Engineer: This site on FliS, a flagellar secretion chaperone from Heliobacteriaceae, mixes oily helical surface with charged and polar groups. A binder has to cover the oily parts without cutting the polar ones off from water or a partner.

The target sequence: MATAKPVSTYQTQQVLTRPKEELPLLLYGGAIRFINQSLQAIDKGDKQEAHNSNIRAQDIILELMSTLDMNMEISKSLYSLYEYIQHRLVQGNIAKDKVQLEEARGMLEEMRDTWAEAVKLARKERGVVNE

The starting minibinder: MFEKLLEAFREIARGAAEGASEEEIRAEAARLEEEVLEALREGYDPDELAMLLAVVRLLKKYGGEKFVEMMKEYLREAREEE

Predicted starting complex, target first:
């Protein structure tokens, strides 16, 4: 039986032009970009921009958490990893600590690359691989 | 198929929480990674498998000790249920 998950207003808007499995890729990419902006702002001593960019990244992590179907056991694992990333962003923002931000970014980069591979493999099996 | 792979993940995560060697944990994670990739190629449910693959790859990348830190809440909840 196919699992038809409820589509949030945000997910509906994102899916209008892209397959649903691409939403996490968009969110991972956005969070990574805002973390990079925060890191660059720290290097320049621009604490306001470092904070603002970090908050935007934190908002994206909250959105990622909101996409999880908490009835699935694996979603609890992902939720914990996202909570860890959020904690690194919060603490790194308070301390302007690049190491914690870089750790959060590294985790997100791994997740992004993994999700992209999984989507590609799933499309190949379904016959959607004409490239 | 997903349930079998998830059980394998739980065993590796439990080993990490109990102090299994980093070399063993990474080797077990690498083996599970290949099984998840094969399941994806075979057309099993990609949403669940993508999530599992991401978690397994983070375990492989960061090792058992760091992974336990990252997964602290999940591992605590799992032990309380057992």

Analyst: All structures and binding effects here are computed, not measured. The binder's third helix lies along the target's Leu78, Leu81, Met107, Met111 and Trp115, with its other helices adding contacts alongside. Each trial is compared with the parent, the best design so far.

Engineer: How's binding affected by leucine 40 to isoleucine?

Analyst: Negatively, the prediction says. In the binder's second helix, either side chain rests against target Ala118 and Leu121. Isoleucine branches nearer the backbone and may fit differently, but the unchanged partners don't explain the loss.

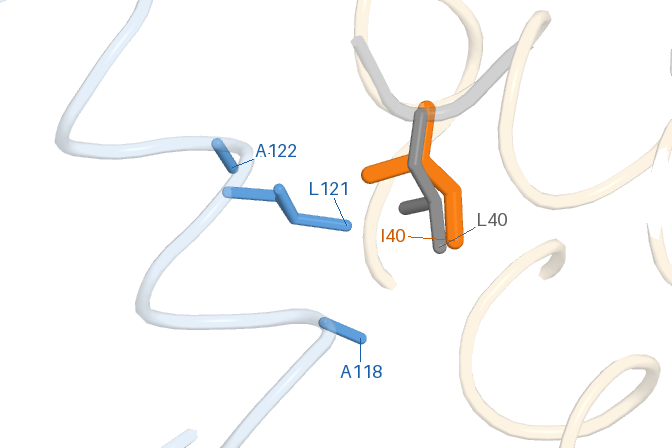
Leucine 40 to isoleucine, with the old side chain gray, the new one orange, and target Ala118, Leu121 and Ala122 blue. Here and below, any dashes link polar atoms that lie close in one sampled model; the text counts only contacts that most of the models share.

Engineer: Does combining phenylalanine 2 to methionine, leucine 53 to arginine and alanine 54 to valine reduce affinity?

Analyst: Yes, it reduces predicted affinity. Met2 keeps target Ile74. In the third helix, Arg53 adds a salt bridge to target Glu117 and Val54 reaches target Met111. Binder Arg57 gains a salt bridge to target Glu110 but loses its hydrogen bond to Thr114. That rearrangement may be costly, though no single mutation can be blamed.

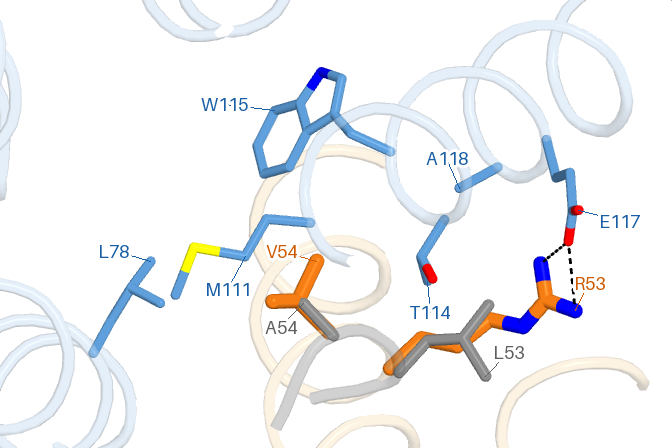
Alanine 54 to valine and leucine 53 to arginine, with target Met111, Thr114 and Glu117.

Engineer: For lysine 61 to histidine, which way does binding move?

Analyst: Downward: modelled binding deteriorates. This third-helix lysine lies against target Glu110, which histidine only grazes. Lost contact may matter here.

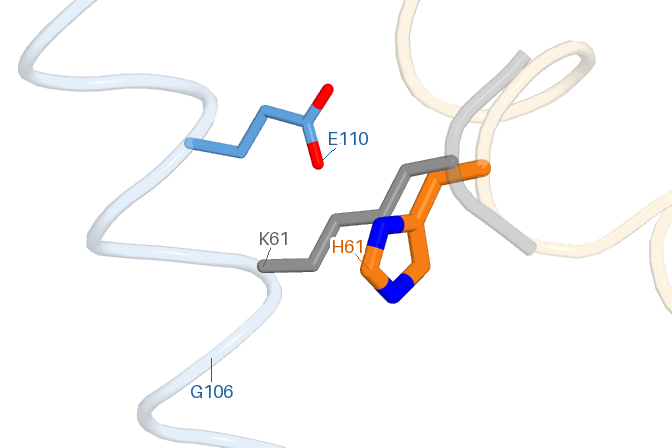
Lysine 61 to histidine, with target Gly106 and Glu110.

Engineer: How's binding affected by leucine 52 to methionine?

Analyst: Negatively, as computed. Both third-helix residues meet target Ile74. Binder Phe9 even gains target Ser77, and binder Asp47 pairs with target Lys20, so the contacts leave the decline unexplained.

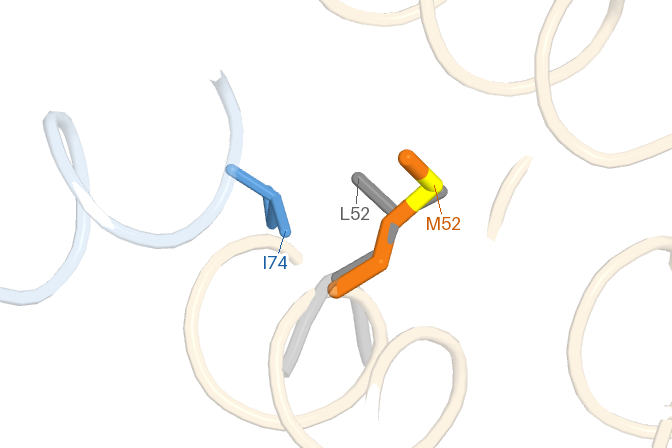
Leucine 52 to methionine, beside target Ile74.

Engineer: Do leucine 37 to glutamine, leucine 53 to glycine and tyrosine 74 to phenylalanine together reduce affinity?

Analyst: Yes, predicted affinity falls sharply. The binder sits differently, with Gln37 and Gly53 making no lasting contact. Its fourth-helix position 74 leaves target Lys76, Ser77 and Ser80 for Val15, Arg18, Leu25 and Leu26. Glycine can loosen a helix and phenylalanine lacks tyrosine's hydroxyl, but these possible causes aren't separable.

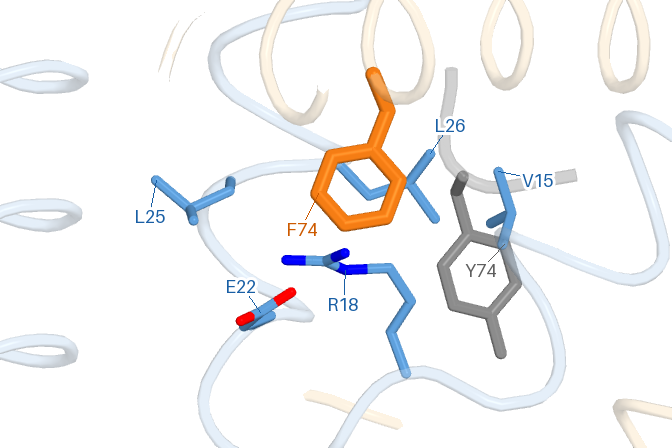
Tyrosine 74 to phenylalanine, with the old binder overlaid on the new pose, near target Val15, Arg18, Leu25 and Leu26.

Engineer: For phenylalanine 2 to leucine, leucine 40 to isoleucine and lysine 61 to glutamate, what's the direction of any change?

Analyst: Downward: binding is expected to weaken. Leu2 lets go of target Ile74, which binder Leu6 picks up, and Ile40 trades target Ala118 for Ala122. Glu61 brings negative charge near target Glu110. Repulsion may contribute, although the isoleucine was already unfavorable alone.

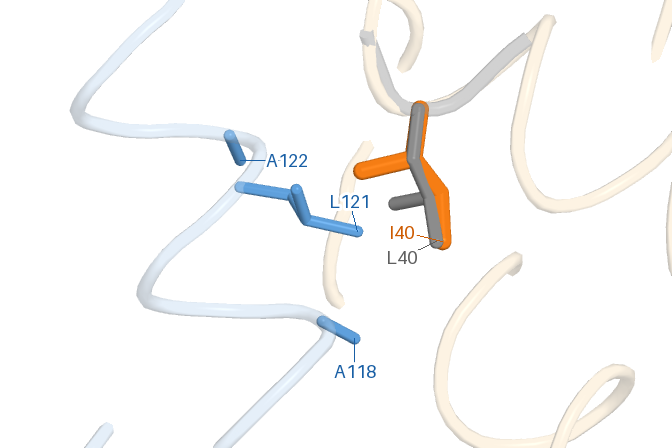
Leucine 40 to isoleucine, with target Ala118, Leu121 and Ala122.

Engineer: How's binding affected by alanine 54 to glutamine?

Analyst: Positively, in the prediction, and this becomes the parent. Alanine meets only target Thr114. Glutamine extends from the third helix to lie against the target's Met111, Thr114 and Trp115, and hydrogen bonds to its Tyr28 and Met111 backbone. It probably fills spare room while finding partners for its amide, offsetting the cost of burying a polar group.

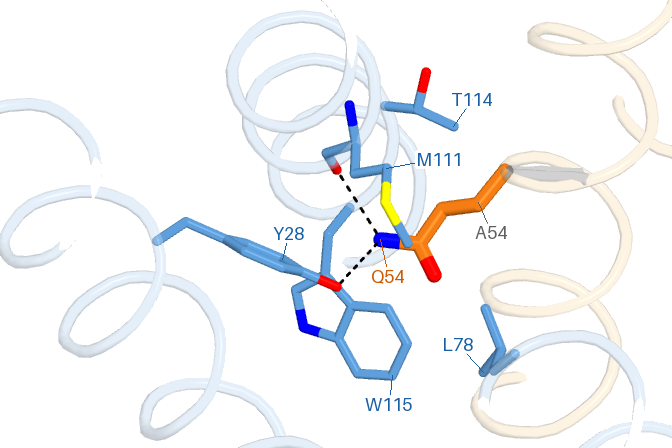
Alanine 54 to glutamine, with target Tyr28, Met111, Thr114 and Trp115.

Engineer: Does arginine 10 to methionine reduce affinity?

Analyst: No, predicted affinity stays about level, and the parent stands. The first helix loses its salt bridge to target Glu73, while binder Tyr74 hydrogen bonds to that glutamate and binder Val55 gains target Ser77. Either these compensate or the bridge contributes little.

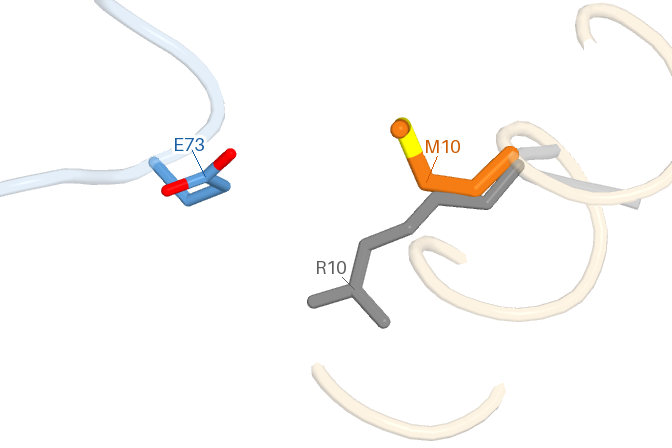
Arginine 10 to methionine, beside target Glu73.

Engineer: For methionine 51 to threonine, leucine 58 to tyrosine and methionine 71 to serine, which way does binding go?

Analyst: Downward: computed binding deteriorates. Thr51 loses target Met72 and Trp115, Tyr58 loses target Glu110 and Met111, and Ser71 gives up target Ser77 and Leu81. Binder Tyr62 and Met70 also leave target Met107. Thinner central packing probably outweighs the gains at target Ile74 and Lys20.

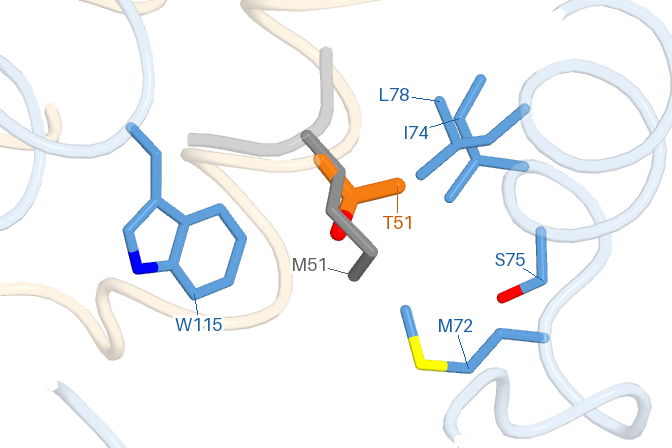
Methionine 51 to threonine, with target Met72, Ile74, Leu78 and Trp115.

Engineer: How's binding affected by leucine 40 to tryptophan?

Analyst: Negatively, as modelled. Tryptophan keeps target Ala118 and Leu121 and adds Glu117. The bulky ring may suit this spot less well, but the contacts show no clear cause.

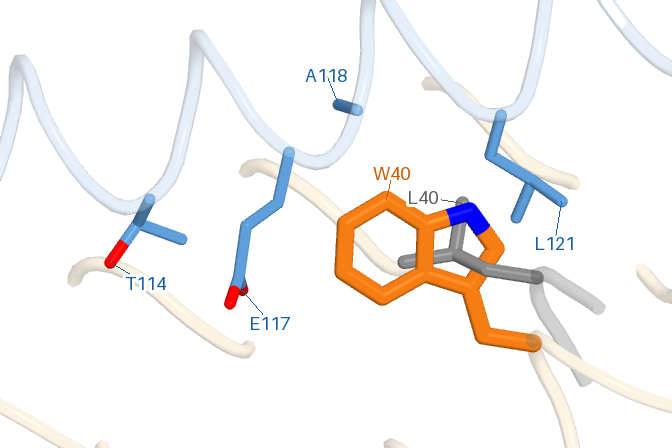
Leucine 40 to tryptophan, with target Glu117, Ala118 and Leu121.

Engineer: Do leucine 40 to isoleucine, glutamate 48 to glutamine and glutamate 77 to phenylalanine reduce affinity?

Analyst: No, they leave predicted affinity much as it is. Ile40 adds target Ala122, Gln48 keeps target Met72, and Phe77 loses a glancing contact with target Lys76. Isoleucine's earlier penalty isn't evident in this combination, but none of these mutations is carried forward.

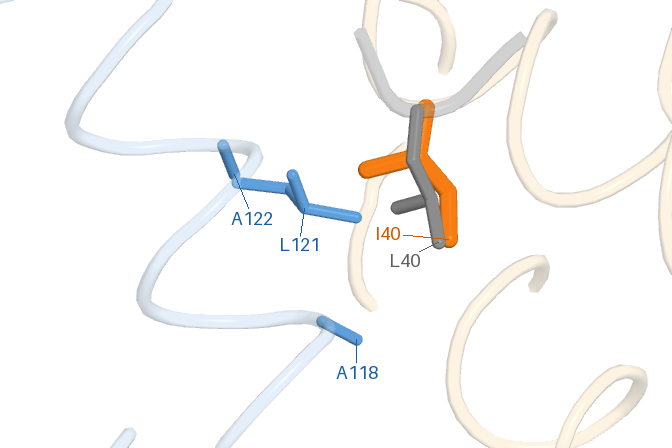
Leucine 40 to isoleucine, beside target Ala118, Leu121 and Ala122.

Engineer: For leucine 6 to tyrosine, what's the direction of any change?

Analyst: No directional change is predicted. This first-helix position keeps target Glu73, now hydrogen bonding to its backbone, and adds target Ile74. Binder Arg10 loses its salt bridge to the same glutamate, so the effects may cancel.

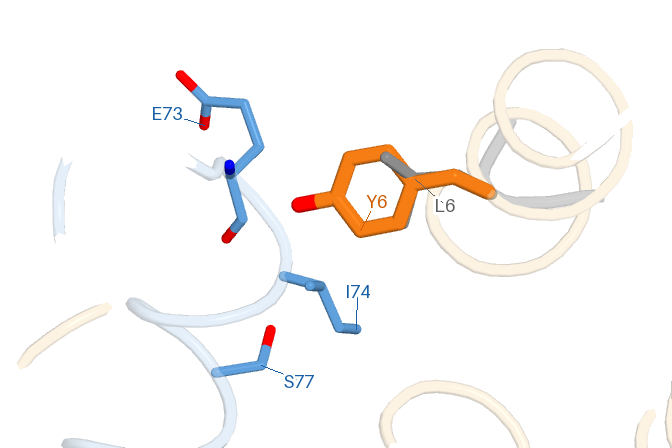
Leucine 6 to tyrosine, with target Glu73, Ile74 and Ser77.

Engineer: How's binding affected by arginine 10 to lysine, alanine 50 to isoleucine and methionine 51 to proline?

Analyst: It isn't, really, in the prediction. Lys10 preserves the bridge to target Glu73, Ile50 adds target Ala118, and Pro51 loses target Met72 and Trp115. Proline may be tolerated because it sits early in the third helix, and a new bridge from binder Asp47 to target Lys20 may help.

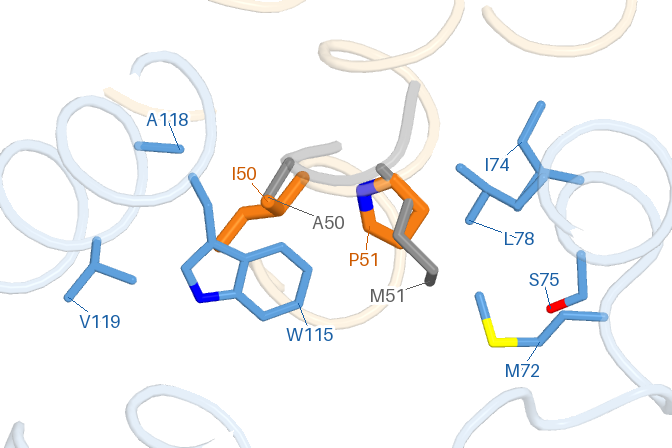
Methionine 51 to proline and alanine 50 to isoleucine, with target Ile74, Leu78, Trp115 and Ala118.

Engineer: Do arginine 10 to tyrosine, leucine 37 to valine and tyrosine 62 to threonine reduce affinity?

Analyst: Yes, they reduce computed affinity. Tyr10 replaces the salt bridge with a hydrogen bond to the backbone of target Glu73, Val37 stays marginal, and Thr62 falls short of target Met107. Uncovering that methionine is a plausible cause, though not an isolated one.

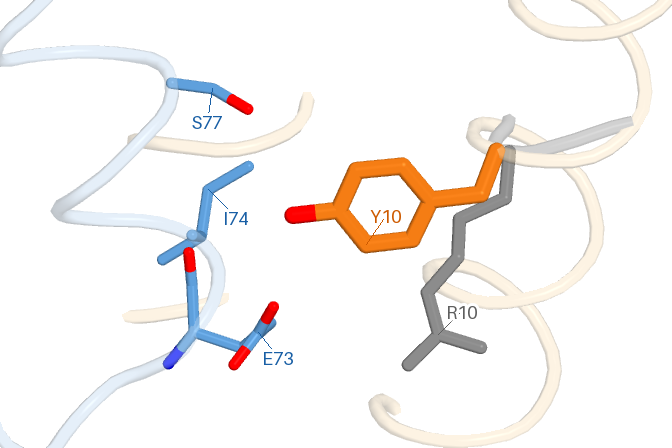
Arginine 10 to tyrosine, with target Glu73, Ile74 and Ser77.

Engineer: For the binder's leucine 53 to isoleucine, lysine 61 to aspartate and glutamate 73 to tyrosine, which way does binding move?

Analyst: Neither way: modelled binding is about the same. Ile53 keeps target Thr114, and Tyr73 merely brushes target Glu83. Asp61 sits against target Glu110 despite their like charges, so an acid there appears tolerable in this combination.

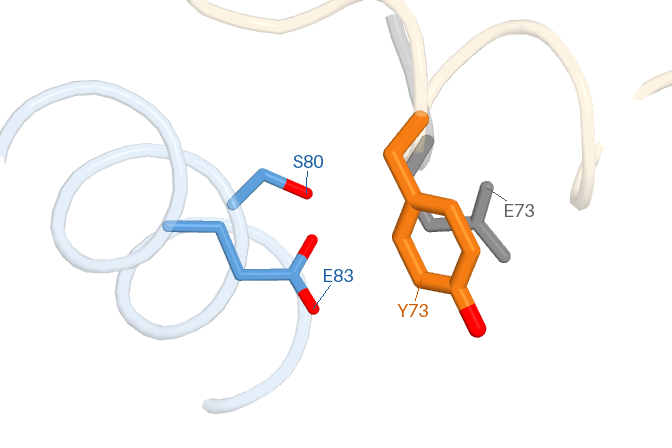
Binder glutamate 73 to tyrosine, with target Ser80 and Glu83.

Engineer: How's binding affected by lysine 61 to threonine?

Analyst: Hardly at all, as predicted, so the parent stays. Its lysine only skims target Gly106 and Glu110, while threonine hydrogen bonds to that glutamate. Positive charge seems dispensable here.

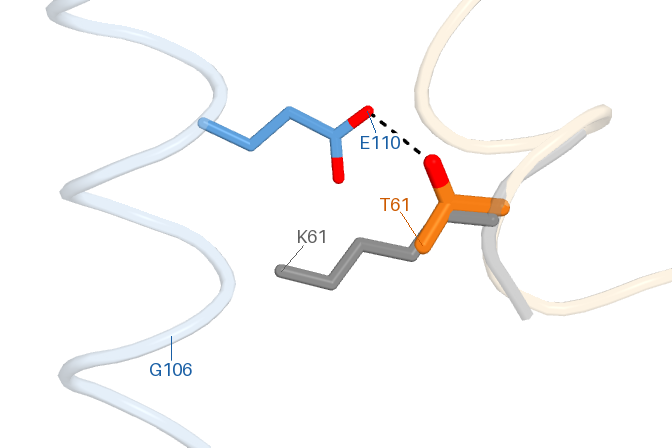
Lysine 61 to threonine, with target Gly106 and Glu110.

Engineer: Do phenylalanine 2 to valine, methionine 71 to serine and alanine 78 to leucine reduce affinity?

Analyst: No, they raise predicted affinity, giving a new parent. Val2 releases target Ile74, and in the fourth helix Ser71 only grazes target Ser80 and Leu81, as Leu78 does target Glu73. Meanwhile binder Leu6 shifts onto target Ile74, binder Val55 gains target Ser77, and binder Tyr62 hydrogen bonds to the backbone of target Met107. The benefit may come from the helices settling differently, with no mutation individually credited.

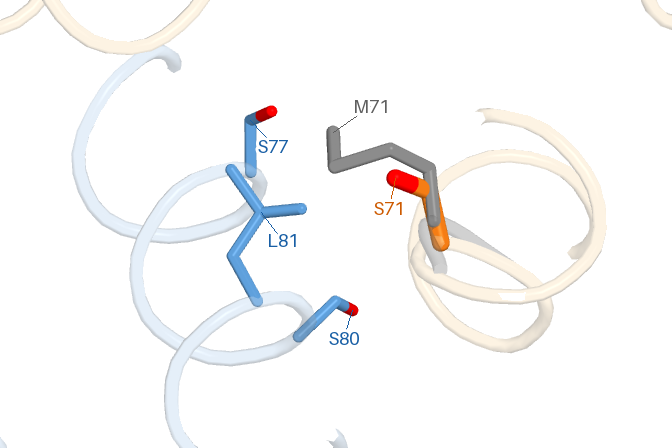
Methionine 71 to serine, with target Ser77, Ser80 and Leu81.

Engineer: For proline 46 to tryptophan, glutamine 54 to methionine and arginine 57 to asparagine, what's the direction of any change?

Analyst: No clear change is expected. Along the third helix, Trp46 adds target Glu21, Trp115 and Val119. Met54 exchanges hydrogen bonds for broader packing, including target Tyr28 and Leu78. Asn57 loses the bridge to target Glu117 but hydrogen bonds to Glu110 and Thr114. Added packing may balance the lost polar interactions.

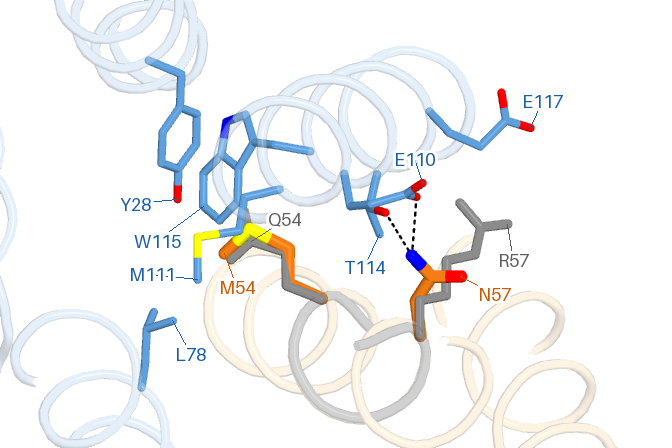
Glutamine 54 to methionine and arginine 57 to asparagine, with target Tyr28, Glu110, Met111, Thr114 and Glu117.

Engineer: Which design is best overall?

Analyst: The one carrying alanine 54 to glutamine, phenylalanine 2 to valine, methionine 71 to serine and alanine 78 to leucine. It is predicted to bind better than the start, with a confidently modelled interface.

Its sequence: MVEKLLEAFREIARGAAEGASEEEIRAEAARLEEEVLEALREGYDPDELAMLLQVVRLLKKYGGEKFVEMSKEYLRELREEE

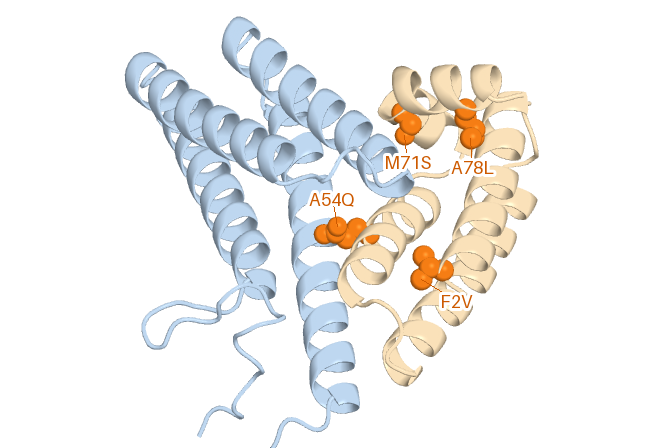
The final complex, with the target pale blue, the binder pale orange and side chains that differ from the start as orange spheres.

Engineer: What does this target want from a binder?

Analyst: The predictions favor a hydrophobic third-helix face, with binder Met51, Leu52, Val55 and Leu58 covering target Ile74, Leu78, Leu81, Met107, Met111 and Trp115. Within it, position 54 favors a side chain long enough to reach target Tyr28: glutamine gives the only isolated gain, and methionine holds level in combination.

Around that face, they favor keeping binder Leu40 against target Ala118 and Leu121, binder Tyr62 and Met70 over target Met107, binder Tyr74 by target Ser77, and a hydrogen bonding residue at binder position 57. Charge at binder positions 10 and 61 appears optional.

They disfavor lone changes to isoleucine or tryptophan at binder position 40, methionine at 52 and histidine at 61. Combinations that strip central packing, or include glycine in the middle of the third helix, are also best avoided.